Researcher: The binder covers an exposed strand near the N-terminus of an F-box domain-containing protein from Lasiodiplodia, along with the flanking loops and a nearby helix.

Target: MKSSLTKLAIEWVPVSEPDVEALVLSSPHLTEFRLYSLVASDRRLHGTNFSLLQRALLRAKRLARVDIRLRWWPPHVSAEAIQQVTYDAFRGFAELSHLEELRIPICALMGWEVPERVHEVRGDELLPSSLRTLTLTQGLGEVSGYQWTPWPTAALCWGLLSGASKRLPRLQRLAIQRVPRQEWQVWLQPGSPIGQAAAAEGVEWDASRVGTD

Starting minibinder, 92 residues: SSLRARIIASNDDESVVVPFSFGGGRLIIVVVKSDSSDDDSSSSIVVSFDLDDDDDDDDDEVDELISRLEEQGVDPTFAVVILLFSLAFAFL

Co-folded model of the target and the binder:
Amino acid sequence: MKSSLTKLAIEWVPVSEPDVEALVLSSPHLTEFRLYSLVASDRRLHGTNFSLLQRALLRAKRLARVDIRLRWWPPHVSAEAIQQVTYDAFRGFAELSHLEELRIPICALMGWEVPERVHEVRGDELLPSSLRTLTLTQGLGEVSGYQWTPWPTAALCWGLLSGASKRLPRLQRLAIQRVPRQEWQVWLQPGSPIGQAAAAEGVEWDASRVGTD
Amino acid sequence: SSLRARIIASNDDESVVVPFSFGGGRLIIVVVKSDSSDDDSSSSIVVSFDLDDDDDDDDDEVDELISRLEEQGVDPTFAVVILLFSLAFAFL
């Protein structure tokens, strides 16, 4: 059965990944997809990998806007529960050739662990050439041992901005949202090192939403 | 502050917003349908499920929801979306 949907937003509804996959796969005209998902600390729920959703989204060739938000449920997560939940990076955004806007937690884009040499990440290997706006959020990072602290995240931004006028030729805006303001104060200014690197590539650095929930 | 659960689904002609709420052991689903070009054609359907009820006959409530959606002219595409996610709530 094919659906005529062009927009699907699932906000904090506890749905199974197979059901979301089925809906996306049956919606060939989908241009906008939003998923605000609760990550259960109870290991009896499905894990935090996106393999099924990734497969489905790669088939939705008209996607222009993707907005993913993740939160722990319940909000006070034990260290033992965190160790039982692994988070693989979403792979294949570079294949979404019509994608213009992406908002995503850093851990979903890059994985739970910071890669070696993250400052050398190439934007054209990670993101499609059609992308106009990338917004990074903290996501699941309110737990002990989360690795995407300001310094590794800055290194990621350096890598993405390096040669961006050639590698991501339509990129207009790199934004950071929903991260702790005090830890991120050095990145708040347009004249910051990231702001200067962005300006050199013709990219707007937008930290105006730092500290918002 | 509680998270506000909802589904939004649309195509070129119409949109559906479905807020979900819980209270007193009941799941309350409000389906708000609107045409994208005509503000006068908004309609709503309210359905509730008793989550504490051991009754196996939740299929009757689902059938009623489908029938009411069809009476309001809701595209089958949106009906499938609403049904899948309502069942996800009812059986978690």

Modeller: Every structure and effect here is computed from a prediction of the interface, and none is measured. The binder's first strand pairs with the target's strand, while its second helix lies against the target's Leu5, Val13, Val15 and Leu23.

Researcher: Do L3M, I7L and I8M improve predicted complementarity?

Modeller: No, predicted binding worsens sharply. Originally, binder Leu3 rests on target Trp12 and Leu38, Ile7 meets target Val13, and Ile8 pairs with target Ala9. The mutant has no reliable placement. Removing two strand-favoring isoleucines may unsettle the pairing.

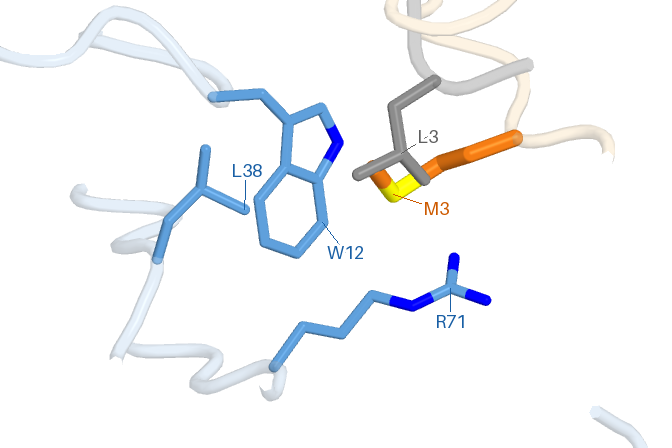
L3M beside target Trp12, Leu38 and Arg71, with the old side chain gray, the new one orange and target residues blue. Each close-up shows one of several predicted models, with close polar atoms joined by dashes; only those that persist from model to model count as bonds in the text.

Researcher: Sort the design with A5I, R6Y and T77Q: stronger, weaker or no change?

Modeller: A much weaker binder is predicted, with no dependable pose. Binder Ala5 and Thr77 originally touch target Trp12 and Ser3. Tyrosine cannot reproduce binder Arg6's salt bridge to target Glu11, though that need not be the whole cause.

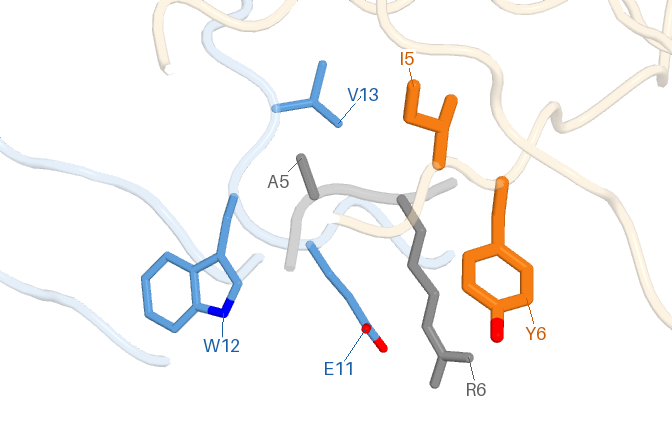
R6Y and A5I, laid onto the earlier pose, with target Glu11, Trp12 and Val13.

Researcher: Weaker or stronger with A9D, F78E and V80Y?

Modeller: Far weaker, as modelled, and the pose is uncertain. Binder Ala9 grazes target Leu5, Lys7 and Leu8, and Phe78 covers that same Leu5, so two acids may be costly beside those leucines. Binder Val80 has no lasting contact to lose.

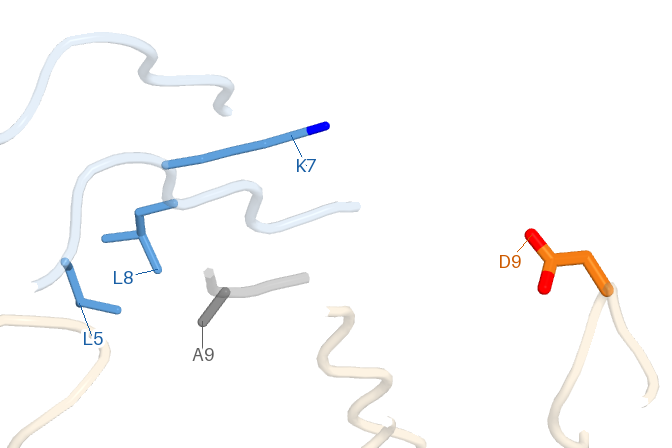
A9D, laid onto the earlier pose, with target Leu5, Lys7 and Leu8.

Researcher: Tell me what V47I, V62L and T77V do to predicted affinity.

Modeller: They leave it about unchanged. In the binder's second helix, Val77 keeps threonine's contact with target Ser3 and adds Leu5, while positions 47 and 62 stay off the interface. Binder Ser1 gains a hydrogen bond to target Arg71, and Phe85 reaches Val13, without evident benefit. The start remains the best design so far.

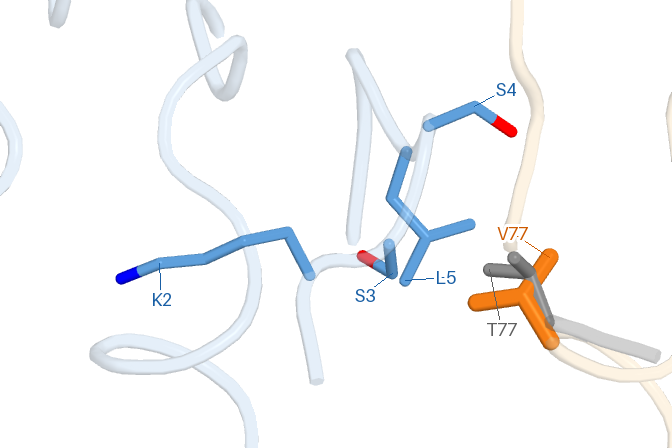
T77V with target Lys2, Ser3, Ser4 and Leu5.

Researcher: Evaluate L3I, R4E and S10L: better, worse or equivalent?

Modeller: A much worse binder in the prediction, with no settled pose. Isoleucine may fit target Trp12 and Leu38 less well than binder Leu3 does, and leucine may crowd binder Ser10's backbone bonds to target Thr6 and Lys7. The charge reversal falls on binder Arg4, which only brushes target Glu11 and Trp12.

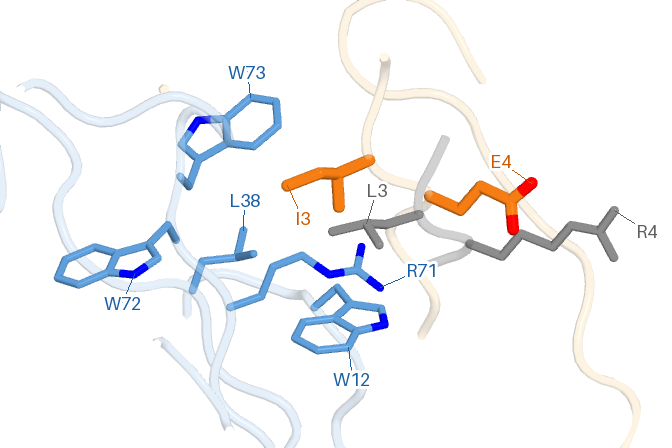
L3I and R4E with target Trp12, Leu38, Arg71, Trp72 and Trp73.

Researcher: Could D75Y, V81A and L92M cost the binder some grip?

Modeller: Yes, the predicted grip loosens, and the pose shifts. Binder positions 81 and 85 both lose target Leu23, with Ala81 merely skimming Asp19. The binder's last residue moves from target Pro14 to Met1, and position 75 stays out of contact. Alanine may be too small to anchor the helix.

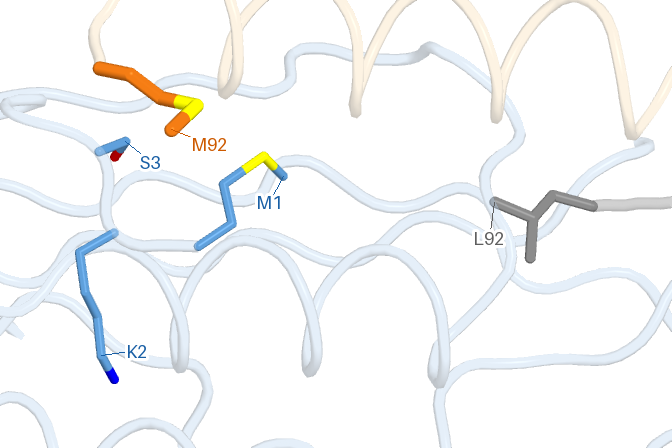
L92M, with the old binder laid onto the new pose, near target Met1, Lys2 and Ser3.

Researcher: Is the predicted fit better with L3E, F20T and F85L?

Modeller: No, modelled binding worsens, and no pose is trustworthy. All three mutations shrink a hydrophobic contact or make it polar: binder Leu3 on target Trp12 and Leu38, Phe20 on Val13, and Phe85 across Ile10, Val15 and Leu23. Any could be responsible.

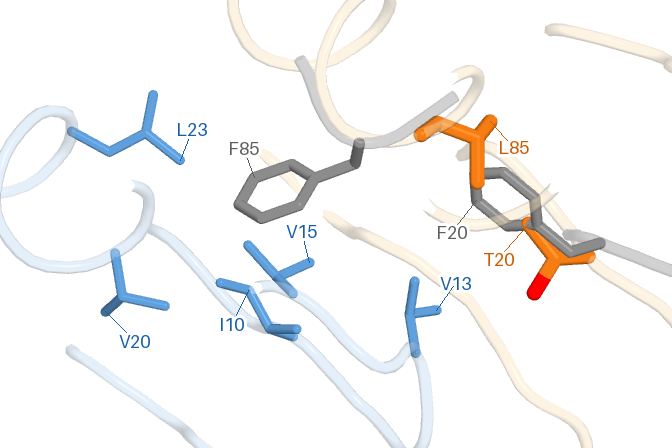
F85L and F20T with target Ile10, Val13, Val15, Val20 and Leu23.

Researcher: Which bin takes A9I, V80I and L84V: stronger, weaker or no change?

Modeller: Much weaker, by prediction, and the binder cannot be placed with confidence. Binder Ala9 and Leu84 lightly touch target Leu5 and Leu23 respectively, and Val80 has no steady partner. Such sparse contacts don't explain the drop.

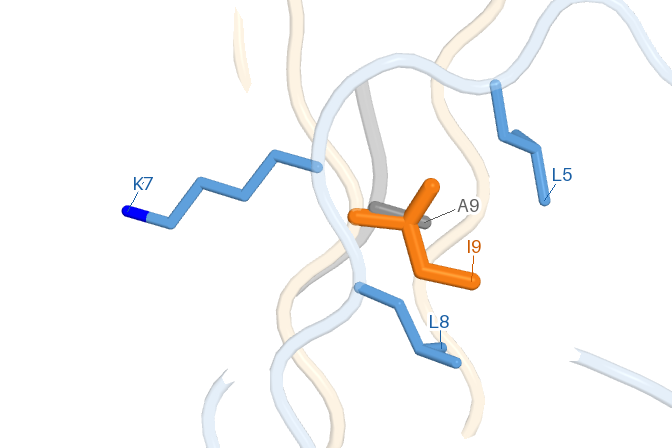
A9I with target Leu5, Lys7 and Leu8.

Researcher: Weaker or stronger with A5S, P19D and D54E?

Modeller: Stronger, as predicted, making this the best design so far. Where binder Ala5 simply rests on target Trp12, serine hydrogen-bonds to that residue's backbone, plausibly securing the end of the paired strand. Binder positions 19 and 54 stay off the target but could contribute through the fold. All three carry forward.

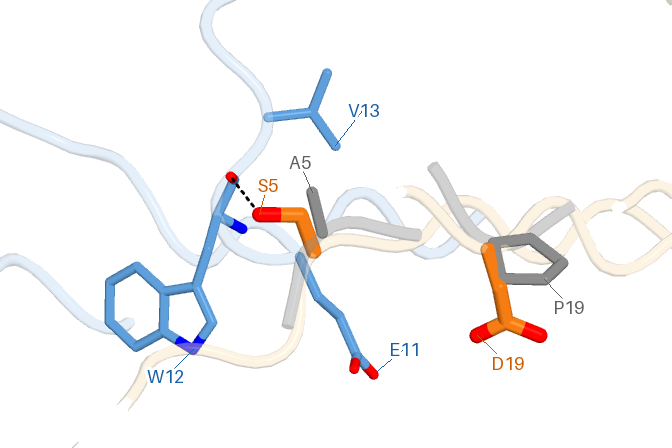
A5S and P19D with target Glu11, Trp12 and Val13.

Researcher: What do A9I, S10A and S48T do to affinity?

Modeller: They raise predicted affinity, and all are kept. Binder Ile9 offers target Leu5 more hydrophobic surface than alanine, and Ala10 retains serine's backbone bonds to target Thr6 and Lys7. Position 48 remains out of contact. Binder Ile7 gains target Val13 and Leu84 gains Asp19, while Leu3 loses Trp73. A9I also appears in a much weaker design, so its context seems to matter.

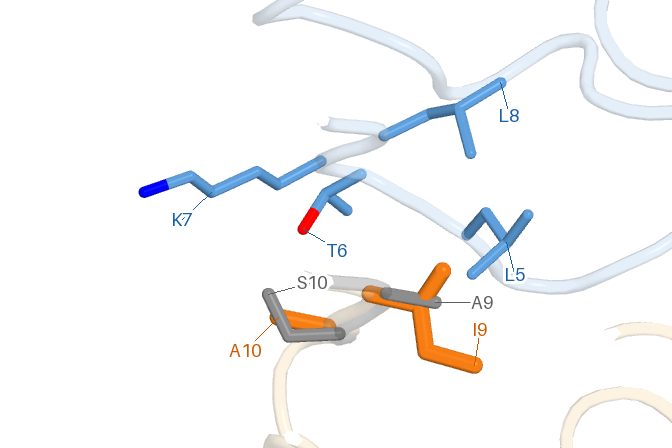
S10A and A9I with target Leu5, Thr6, Lys7 and Leu8.

Researcher: Evaluate V18S, D75P and F89L against that design.

Modeller: Predicted to be far worse, without a credible pose. Leucine may cover target Val13 and Pro14 less fully than binder Phe89's ring. Binder Val18 has no regular contact and Asp75 just grazes target Ser4, but serine in a strand or proline before the helix could disturb the fold.

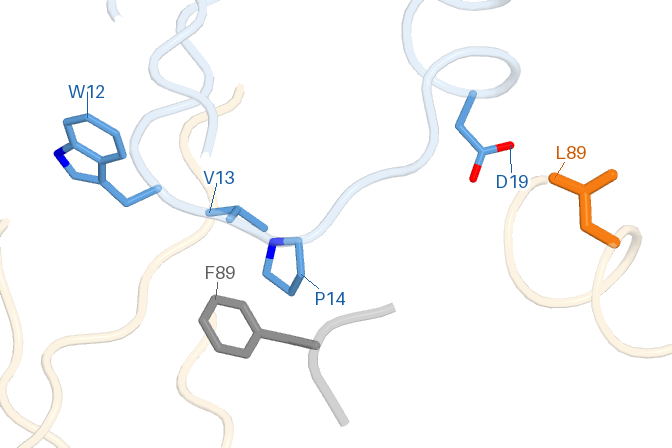
F89L, laid onto the earlier pose, with target Trp12, Val13, Pro14 and Asp19.

Researcher: Could R6Q, V81A and F89Y loosen the grip?

Modeller: Yes, the modelled grip loosens. Binder Gln6 keeps the backbone pairing with target Glu11 but trades a salt bridge for a hydrogen bond. Ala81 still meets target Leu23, and Tyr89 still meets Val13 and Pro14, but binder Leu84 loses Asp19. Both V81A designs fare worse, although neither isolates it.

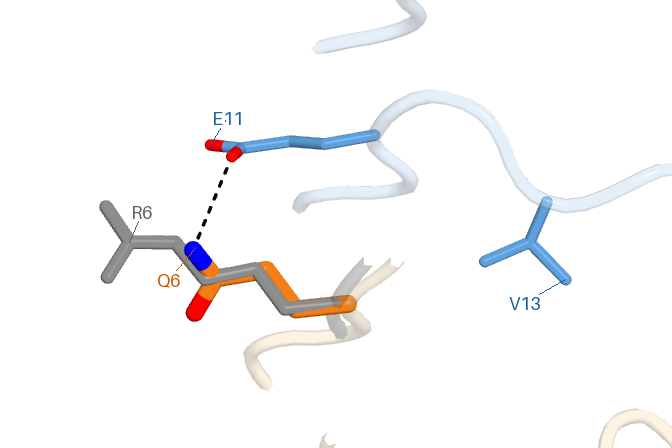
R6Q with target Glu11 and Val13.

Researcher: Do I8F, N11Q and L84I improve complementarity?

Modeller: No, predicted binding is far worse, in a different pose. Binder position 8 loses its backbone bond to target Ala9 and its contact with Lys7, and position 11 loses its hydrogen bond to Ser4. Position 84 switches from target Asp19 to Leu23. The larger side chains may disrupt the strand pairing.

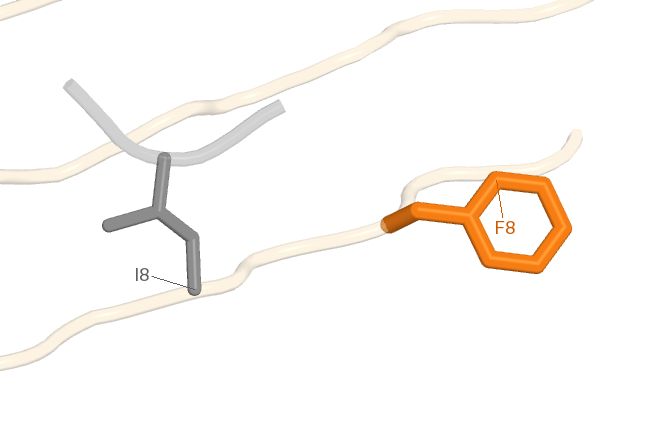
I8F, with the old binder laid onto the new pose and no target residue near enough to draw.

Researcher: Sort I7Y, L84Y and L92M: stronger, weaker or no change?

Modeller: A weaker binder is expected. Binder Tyr84 adds a hydrogen bond to target Asp19, and Met92 keeps Pro14, but Tyr7 only skims the target's Ile10 and Val13, where isoleucine sits snugly. An extra hydrogen bond evidently guarantees nothing.

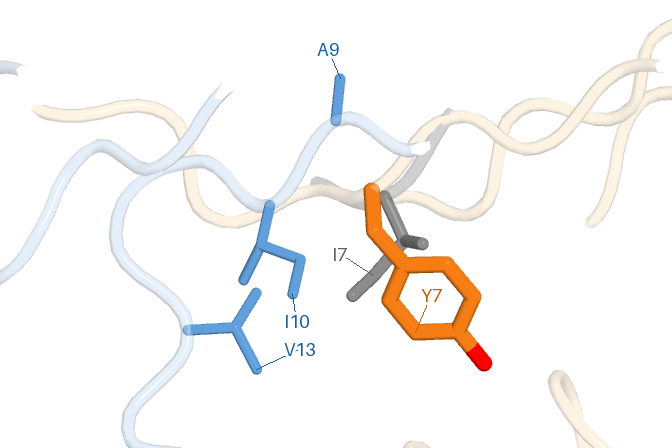
I7Y with target Ala9, Ile10 and Val13.

Researcher: Weaker or stronger with I7L, I29V and T77D?

Modeller: Stronger in the prediction, so this becomes the best design so far. Binder Leu7 also gives up close contact with target Ile10 and Val13, so that loss alone probably doesn't explain the tyrosine result. Binder position 77 moves from target Met1 to Ser3, and position 29 stays off the interface. The contacts leave the gain unexplained.

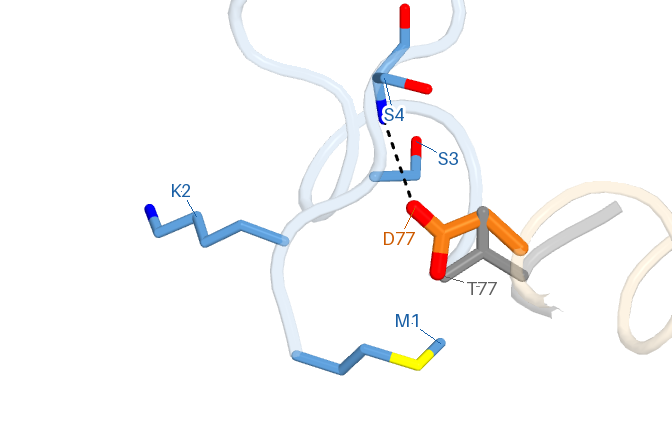
T77D with target Met1, Lys2, Ser3 and Ser4.

Researcher: Tell me how R4K, L7S and F89Y affect affinity.

Modeller: They lower predicted affinity greatly and leave the pose unresolved. Binder Arg4 and Leu7 touch the target only lightly, though serine may deprive the strand of hydrophobic support. Tyrosine adds a hydroxyl where binder Phe89 meets the nonpolar target Val13 and Pro14.

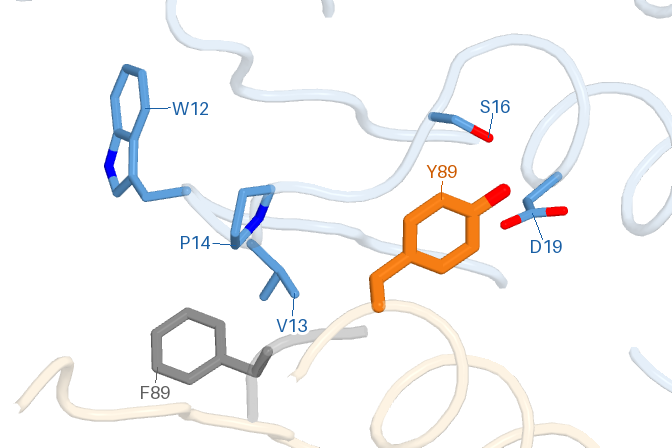
F89Y, laid onto the earlier pose, with target Trp12, Val13, Pro14, Ser16 and Asp19.

Researcher: Evaluate R4K, D77N and V81I.

Modeller: A better binder, as computed, and all three carry forward. Binder Ile81 keeps target Leu23 and also reaches Leu5, so its extra carbon may fill a hydrophobic gap. Asn77 leaves target Ser3 and brushes Met1, while Lys4 stays as peripheral as arginine. Binder Arg6 loses both its salt bridge to target Glu11 and its proximity to the like-charged Arg34, so that bridge appears dispensable.

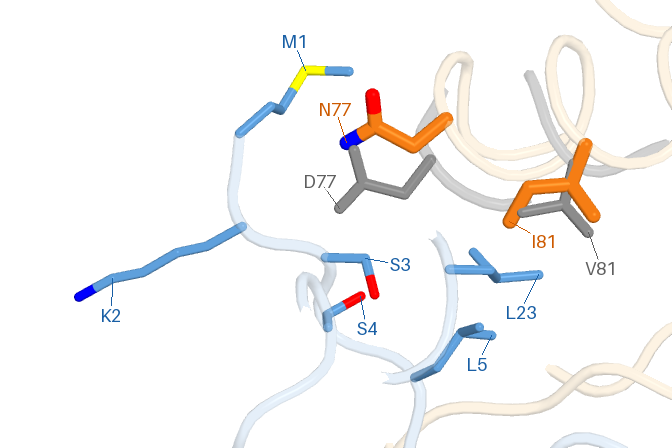
V81I and D77N with target Met1, Lys2, Ser3, Ser4, Leu5 and Leu23.

Researcher: Could I9A, T48S and I81V cost any grip?

Modeller: Yes, the predicted grip loosens greatly, and no pose is reliable. Binder Ile9 and Ile81 both touch target Leu5, so trimming them together may uncover it; Thr48 has no steady contact. All three restore starting residues, suggesting that their effect depends on the other mutations.

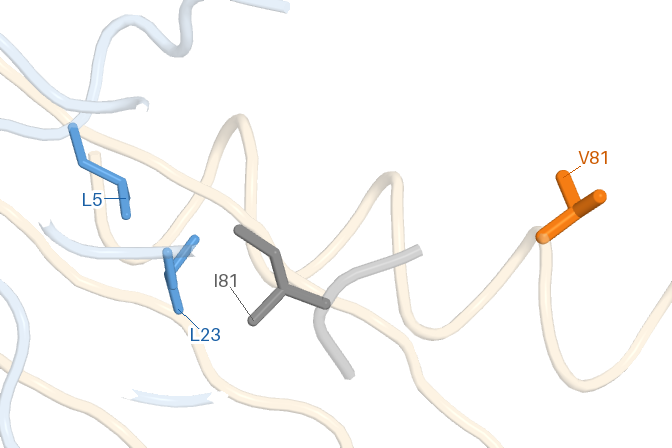
I81V, laid onto the earlier pose, with target Leu5 and Leu23.

Researcher: Which design is best overall?

Modeller: The one that adds R4K, D77N and V81I. It is predicted to bind far better than the start, with a confident interface.

Final sequence: SSLKSRLIIANDDESVVVDFSFGGGRLIVVVVKSDSSDDDSSSSIVVTFDLDDEDDDDDDEVDELISRLEEQGVDPNFAVIILLFSLAFAFL

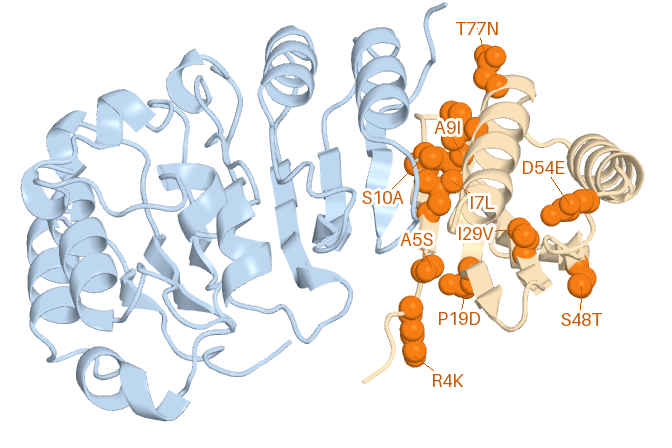
The final complex, target pale blue and binder pale orange, with side chains that differ from the start as orange spheres.

Researcher: What does this target want from a binder?

Modeller: The predictions favor a strand whose backbone pairs with target Thr6, Lys7, Ala9 and Glu11 through binder positions 10, 8 and 6, with isoleucine at 8 and a small residue at 10. At its ends, binder Ser5 and Asn11 hydrogen-bond to target Trp12 and Ser4.

They also favor hydrophobic cover: binder Leu3 against target Trp12 and Leu38, Ile9 and Phe78 on Leu5, and Ile81 spanning Leu5 and Leu23. Binder Phe20, Phe85, Ala88, Phe89 and Leu92 together cover the target's stretch from Val13 to Val15.

They disfavor acids against those hydrophobic patches, alanine at binder position 81, replacing the contacting phenylalanines, and bulkier residues at 8, 10 and 11. The mutations come in threes, so each preference remains an inference.